Side-Chain Substitutions in a Nanobody Directed at a DUF7673 Protein

Target, a DUF7673 domain-containing protein from Burkholderiales (possibly a single domain): MAALCRLLKIAQGDSGQCRHVAGFLLSLYNGNRFKMDLTDFRCLDQAIFADCLAVLKMDYRPAMEVHCYFLNGGEIFEQLAADWNIRDYSLEVPR

Starting nanobody, numbered sequentially along the chain: QVQLQESGGGLVQAGGSLRLSCAASGRTDGITSEGWFRQAPGKEREFVATIILIVDLTYYTDSVKGRFTISRDNAKNTVYLQMNSLKPDDTAVYYCAALIVYEDEYGQDKPYEYWGQGTQVTVSS

The predicted pose of the binder on its target:
Amino acid sequence: MAALCRLLKIAQGDSGQCRHVAGFLLSLYNGNRFKMDLTDFRCLDQAIFADCLAVLKMDYRPAMEVHCYFLNGGEIFEQLAADWNIRDYSLEVPR
Amino acid sequence: QVQLQESGGGLVQAGGSLRLSCAASGRTDGITSEGWFRQAPGKEREFVATIILIVDLTYYTDSVKGRFTISRDNAKNTVYLQMNSLKPDDTAVYYCAALIVYEDEYGQDKPYEYWGQGTQVTVSS
Repeated sequence: MAALCRLLKIAQGDSGQCRHVAGFLLSLYNGNRFKMDLTDFRCLDQAIFADCLAVLKMDYRPAMEVHCYFLNGGEIFEQLAADWNIRDYSLEVPR
Repeated sequence: QVQLQESGGGLVQAGGSLRLSCAASGRTDGITSEGWFRQAPGKEREFVATIILIVDLTYYTDSVKGRFTISRDNAKNTVYLQMNSLKPDDTAVYYCAALIVYEDEYGQDKPYEYWGQGTQVTVSS
């Protein structure tokens, strides 16, 4: 819970690792729409990476979706995707 | 187990200001976020603002950004919505909401939403 909140705050920043954290959170939010390059973890400070691992451990067998921890969580994550212009694969033409 | 009471609504001229308050009581220790929604006549309820308490992170719907500010007084368990530069389109019933996460008997997190009764805000031109 606290790790998820810290990551969400970091994702609101403006640095390169903030974008990687945003991508990580969005891939958990909706993996069909948002994809993560796992080598992006190499760009993260150790404490931020540790928080990512804690969230993965929490989300491995989830009782609830990551966005359900927040009031209006779906819109929060949609704003995050829009703010970073994260590629949304549901808008791609199927091949 | 949580009660939310809104106050501060009323009639105000366009361009004016109001501050809404939402006092939380009962079992408030698990609240992760609080926020405001509004419902205008004939419309669906819409999100206005939320605050994530652990990190003081705030979110706003686009139509209120720069005009509304959500804040919290932890000592009073009260969330505020400062509404400035009010427009007739802001006329609605404003509802306070809180999300609480409890751990169940199996150790799994469960979310619960609690809602206030609403307070009317009317902005005249």

The binder's CDR2 lay against a helical face of the target bearing Cys5, Leu8, Lys9 and Gln12, and also reached Phe70 and Ile76. CDR3 covered target Ala63, Met64 and Tyr69 through Leu71, while framework residues Phe37 and Phe47 met target Leu71 and Asn72. All structures and binding outcomes described here were computed, not measured. Each mutant was made from the best design so far, called the baseline, and compared with it.

1. The mutant carrying isoleucine 52 to proline and alanine 98 to tyrosine showed a loss of predicted affinity. In CDR2, Pro52 still touched target Phe70, but the nearby backbone hydrogen bond from binder Val55 to target Lys9 disappeared. Proline restricts the backbone and may have distorted the loop. Tyr98, like the alanine, only grazed target Leu71.

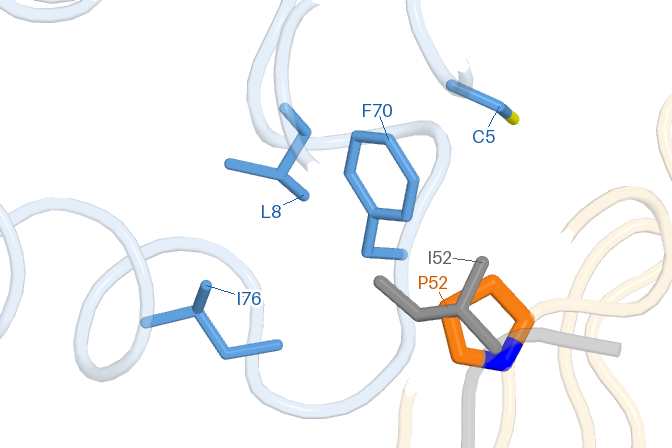
Isoleucine 52 to proline near target Cys5, Leu8, Phe70 and Ile76, with the old side chain gray, the new one orange and target residues blue. Here and below, any dashes link polar atoms that lie close in one sampled model; a bond that most other predictions lack is treated as absent in the text.

2. Alanine 97 to threonine with leucine 99 to histidine was predicted to preserve affinity. Both CDR3 positions kept their contacts, Thr97 with target Leu71 and His99 with Tyr69, Phe70 and Leu71. Histidine added a hydrogen bond to the backbone of target Cys68, perhaps offset by the cost of burying polar groups. The baseline was retained.

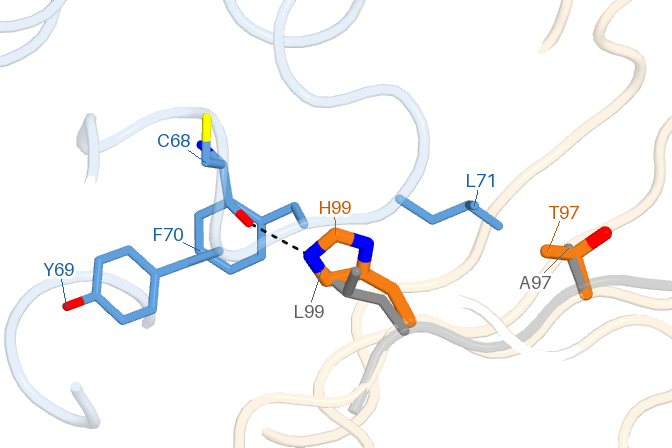
Leucine 99 to histidine and alanine 97 to threonine beside target Cys68, Tyr69, Phe70 and Leu71.

3. For isoleucine 54 to glutamine with tyrosine 59 to phenylalanine, computed affinity was higher. In CDR2, Gln54 stayed on target Cys5 and extended to Ala2. Phe59 gave up the tyrosine's hydrogen bond to target Gln12 but still packed against Gln12 and Ile76, suggesting that the ring mattered more than its hydroxyl. The pair became the baseline.

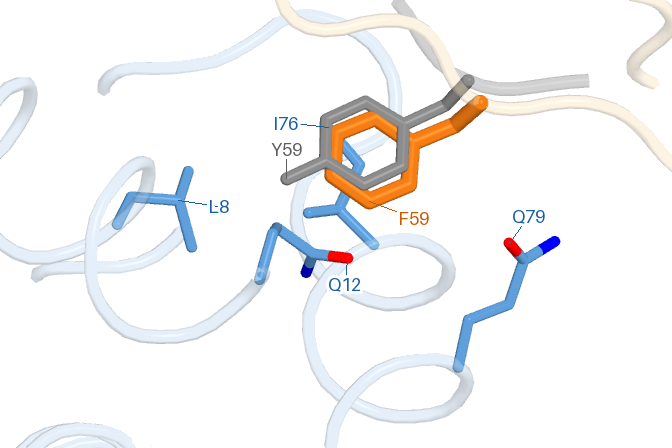
Tyrosine 59 to phenylalanine among target Leu8, Gln12, Ile76 and Gln79.

4. With serine 33 to aspartate, threonine 50 to isoleucine, leucine 57 to isoleucine and leucine 99 to aspartate in place, predicted binding fell sharply. The complex could not be modelled reliably. In the baseline, Ser33 of CDR1 hydrogen-bonded to the backbone of target Leu71, and Leu99 covered Tyr69 through Leu71. Carboxylates would plausibly suit that nonpolar patch poorly, although the isoleucines might also have disturbed packing on target Ile76, Leu8 and Gln12.

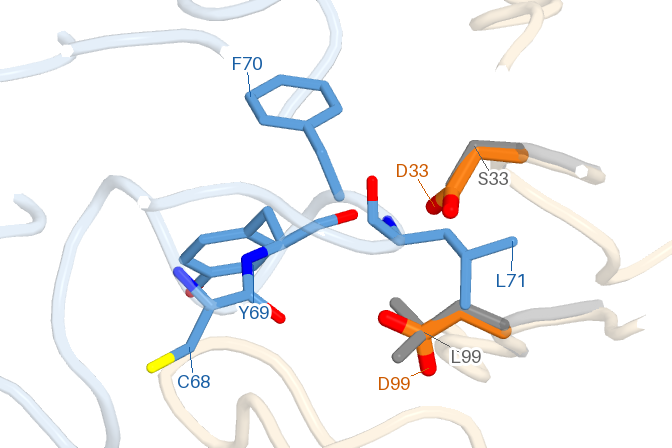
Leucine 99 to aspartate and serine 33 to aspartate, laid onto the baseline pose beside target Cys68 through Leu71.

5. The mutant carrying glycine 35 to leucine, valine 55 to aspartate, alanine 97 to leucine and aspartate 109 to lysine showed a large loss of predicted affinity. No dependable binding mode emerged. Gly35 and Ala97 had both faced target Leu71, where leucines may not have fitted. The other substitutions threatened the packing of Val55 on target Cys5 and Lys9 and the hydrogen bond from Asp109 to target Tyr69.

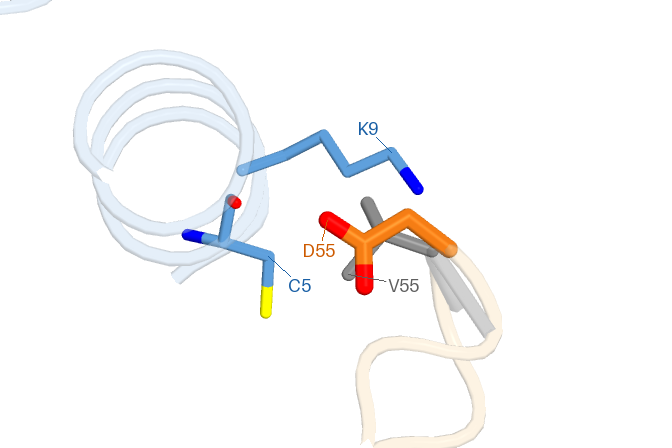
Valine 55 to aspartate, laid onto the baseline pose near target Cys5 and Lys9.

6. Threonine 32 to asparagine with proline 111 to alanine was predicted to enhance affinity. Asn32 in CDR1 kept the contact with target Met1 and the hydrogen bond to the Tyr69 backbone, while Ala111 in CDR3 remained on target Met64. Binder Val101 gained target Met1 as Gln54 lost Ala2, an exchange that did not clearly explain the improvement. Both substitutions were carried forward.

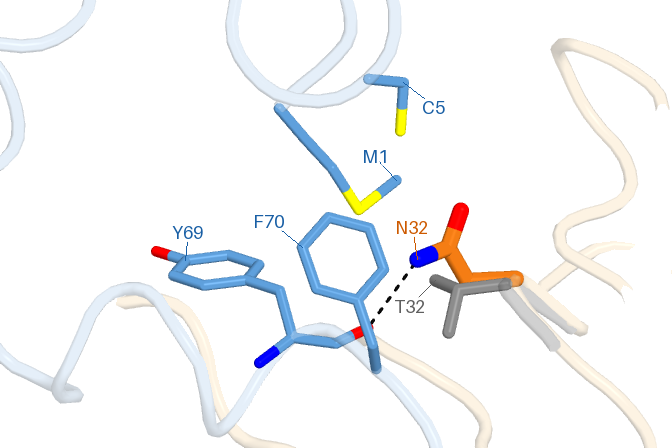
Threonine 32 to asparagine near target Met1, Cys5, Tyr69 and Phe70.

7. For leucine 57 to phenylalanine with tyrosine 112 to aspartate, computed affinity was similar to the baseline's. The larger Phe57 added target Lys9 and Ile76 to the leucine's partners, Leu8 and Gln12. However, CDR2 traded some backbone hydrogen bonds for others and Phe59 left target Gln12, so gains and losses may have cancelled. Neither residue at position 112 touched the target steadily. The pair was set aside.

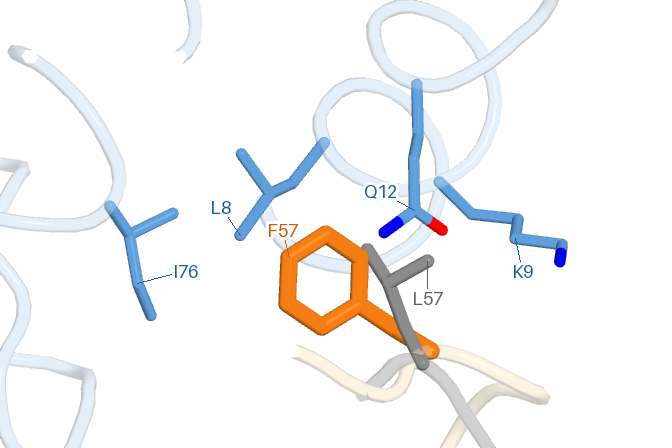
Leucine 57 to phenylalanine against target Leu8, Lys9, Gln12 and Ile76.

8. With asparagine 32 to arginine and leucine 57 to proline in place, modelled binding dropped steeply. Arg32 still reached target Met1 but lacked the hydrogen bond to the Tyr69 backbone, which may require a short polar side chain. Pro57 touched target Lys9 instead of Leu8 and Gln12, and binder Gln54 came away from Cys5. Both CDR1 and CDR2 thus lost interactions.

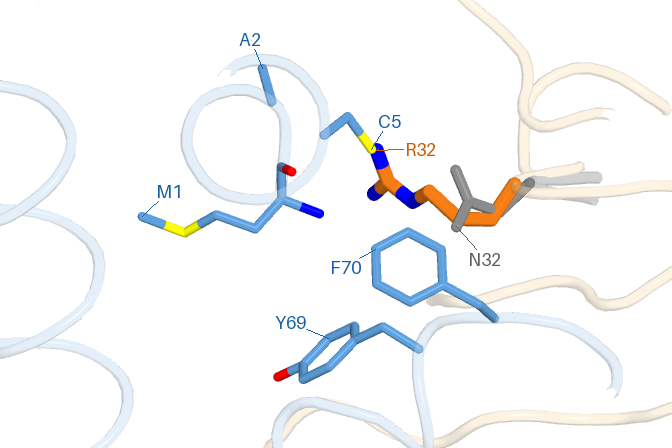
Asparagine 32 to arginine near target Met1, Ala2, Cys5, Tyr69 and Phe70.

9. The mutant carrying valine 55 to tyrosine and glutamate 113 to isoleucine showed much lower predicted affinity. Tyr55 spread over target Cys5, Arg6 and Lys9, but the backbone hydrogen bond to Lys9 was lost, as was the contact of binder Leu57 with target Gln12. The ring may have pushed CDR2 out of position. In CDR3, Ile113 met target Leu71 as the glutamate had.

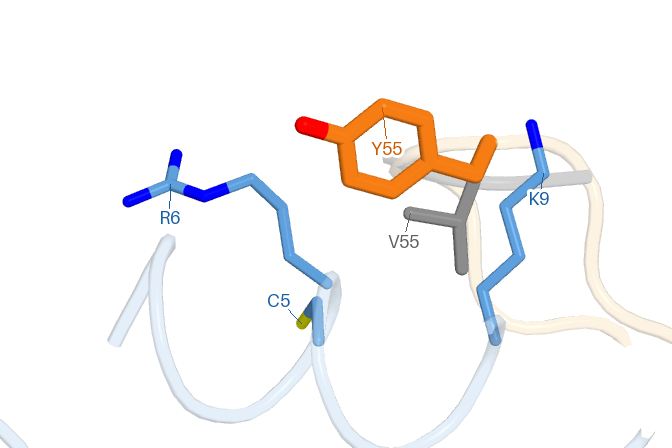
Valine 55 to tyrosine against target Cys5, Arg6 and Lys9.

10. The combination of leucine 53 to valine, leucine 57 to phenylalanine, threonine 58 to glycine and tyrosine 112 to aspartate was predicted to raise affinity. Only Phe57 touched the target steadily, at Lys9 and Gln12. Elsewhere, binder Ser33 gained packing on target Phe70 and Leu71, and Ile52 on Cys5, although Leu99 left Phe70. Because the substitutions at 57 and 112 had been neutral together in mutant 7, Val53 or Gly58 probably helped, perhaps by letting CDR2 settle differently. All four entered the baseline.

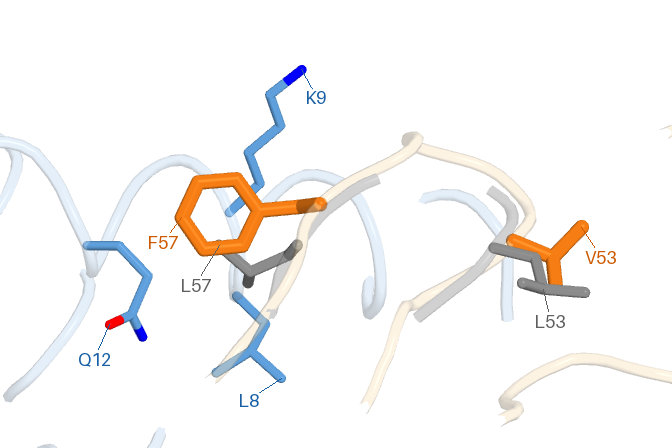
Leucine 57 to phenylalanine and leucine 53 to valine, shown with target Leu8, Lys9 and Gln12.

11. For glutamine 54 to arginine, phenylalanine 59 to tryptophan, aspartate 109 to valine and lysine 110 to glutamine, computed affinity was far lower. Arg54 kept its partners and Gln110 stayed peripheral. The bulkier Trp59 left target Leu8 and reached Gln79 and Leu80. Val109 touched target Ala63, having lost the aspartate's packing and hydrogen bond with Tyr69. Either rearrangement could have been costly.

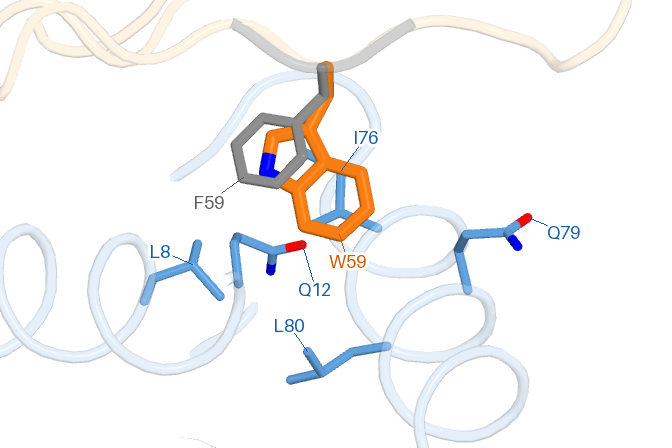
Phenylalanine 59 to tryptophan among target Leu8, Gln12, Ile76, Gln79 and Leu80.

12. With glycine 35 to arginine and isoleucine 52 to tryptophan in place, predicted binding fell heavily. The mutant could not be placed on the target with confidence. Ile52 had nestled among target Cys5, Leu8 and Phe70, and Gly35 had lain at the edge of Leu71. Either space may have been too small for its new occupant.

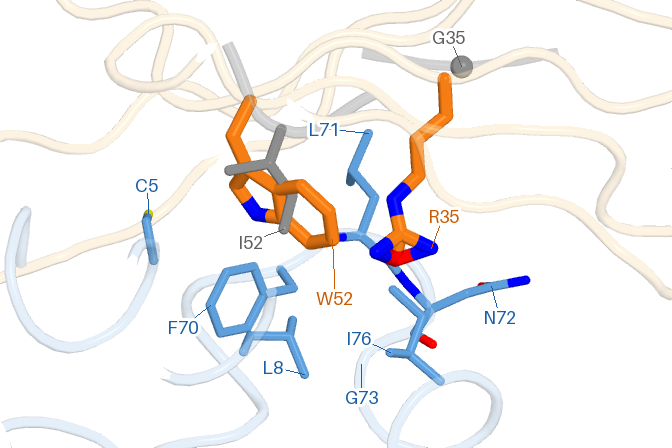
Isoleucine 52 to tryptophan and glycine 35 to arginine near target Cys5, Leu8, Phe70, Leu71 and Ile76.

13. The mutant carrying asparagine 32 to methionine and isoleucine 52 to phenylalanine showed a large loss of modelled affinity. Like arginine earlier, Met32 kept target Met1 but not the hydrogen bond to the Tyr69 backbone. Phe52 exchanged target Cys5 for Ile76, while binder Ser33 lost its packing on Phe70 and Leu71. The ring may have wedged the surfaces apart.

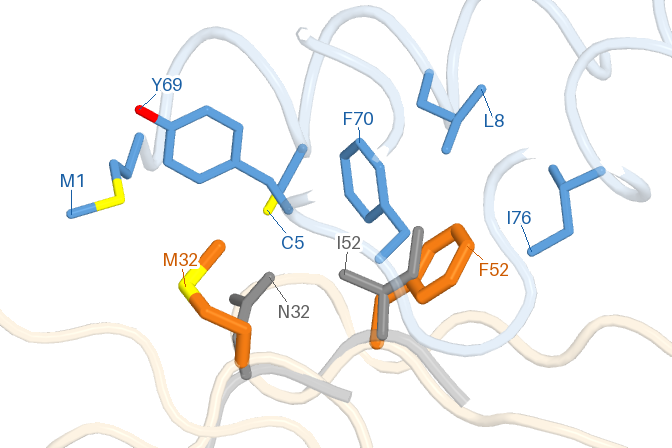
Isoleucine 52 to phenylalanine and asparagine 32 to methionine near target Met1, Cys5, Leu8, Tyr69, Phe70 and Ile76.

14. The combination of glutamine 54 to glutamate, phenylalanine 57 to leucine, tyrosine 106 to serine and lysine 110 to arginine was predicted to leave affinity about the same. Glu54 kept target Cys5 but not Ala2, and Leu57 covered Leu8, Lys9 and Gln12, suggesting that either hydrophobic residue could serve at 57. In CDR3, positions 106 and 110 had little or no target contact before or after. The baseline stood.

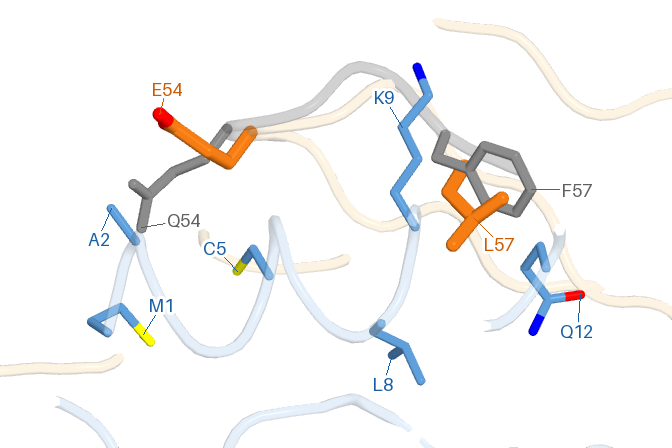
Phenylalanine 57 to leucine and glutamine 54 to glutamate along target Ala2, Cys5, Leu8, Lys9 and Gln12.

15. For glycine 35 to isoleucine with alanine 97 to leucine, computed affinity was much lower. No reliable complex was obtained. As in mutant 5, both small residues facing target Leu71 had been enlarged, which suggested that they normally left room for its side chain. Their separate effects remained unknown.

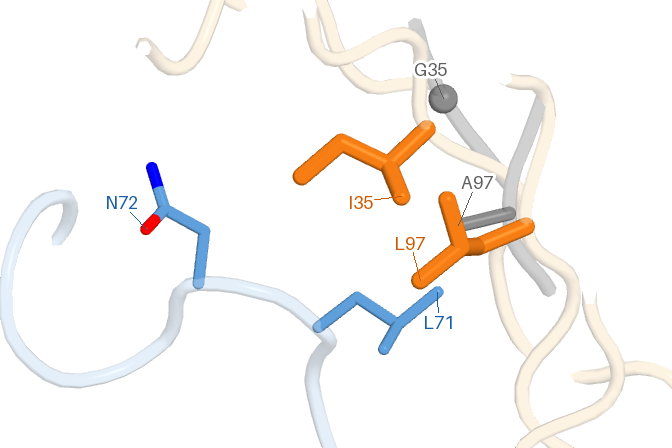
Glycine 35 to isoleucine and alanine 97 to leucine beside target Leu71 and Asn72.

16. With valine 55 to phenylalanine and alanine 111 to leucine in place, predicted binding fell. Phe55 touched target Leu8 and Lys9 but lost Cys5, Arg6 and the backbone hydrogen bond to Lys9. As with tyrosine, a ring here appeared to unseat CDR2, and binder Ile52 also left Cys5. Leu111 kept target Met64 and added Cys68, without rescuing the mutant.

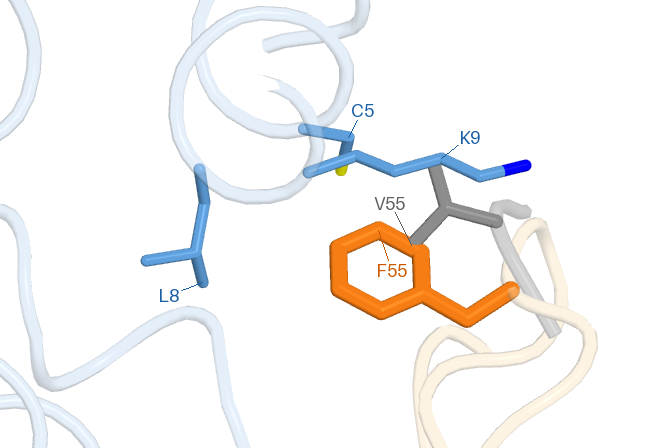
Valine 55 to phenylalanine near target Cys5, Leu8 and Lys9, with the baseline laid onto the mutant's pose.

The best design was mutant 10, which also carried the substitutions of mutants 3 and 6. It was predicted to bind far better than the starting nanobody, and its interface was modelled with confidence.

Final sequence: QVQLQESGGGLVQAGGSLRLSCAASGRTDGINSEGWFRQAPGKEREFVATIIVQVDFGFYTDSVKGRFTISRDNAKNTVYLQMNSLKPDDTAVYYCAALIVYEDEYGQDKADEYWGQGTQVTVSS

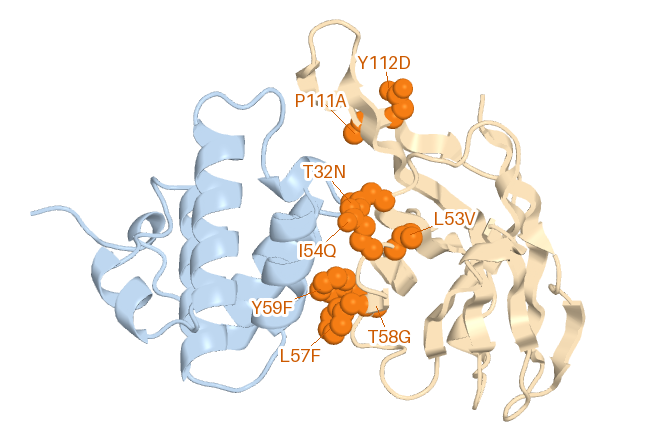
The final complex, with the target pale blue, the binder pale orange and side chains that differ from the start as orange spheres.

Because substitutions were always made in groups, preferences at single positions remain inferences. Along the target's first helix, the predictions favored compact branched residues at binder positions 52 and 55, with Ile52 among Cys5, Leu8 and Phe70 and the Val55 backbone bonded to Lys9. They also favored phenylalanine or leucine at 57 and phenylalanine at 59. Around target Leu71, they favored small residues at binder positions 33, 35 and 97, with leucine or histidine at 99. Target Tyr69 was best served by a short polar residue at binder position 32 and aspartate at 109. The predictions disfavored rings at 52 and 55, proline at 52 or 57, long side chains at 32, bulk at 35 and 97, and carboxylates at 33 and 99.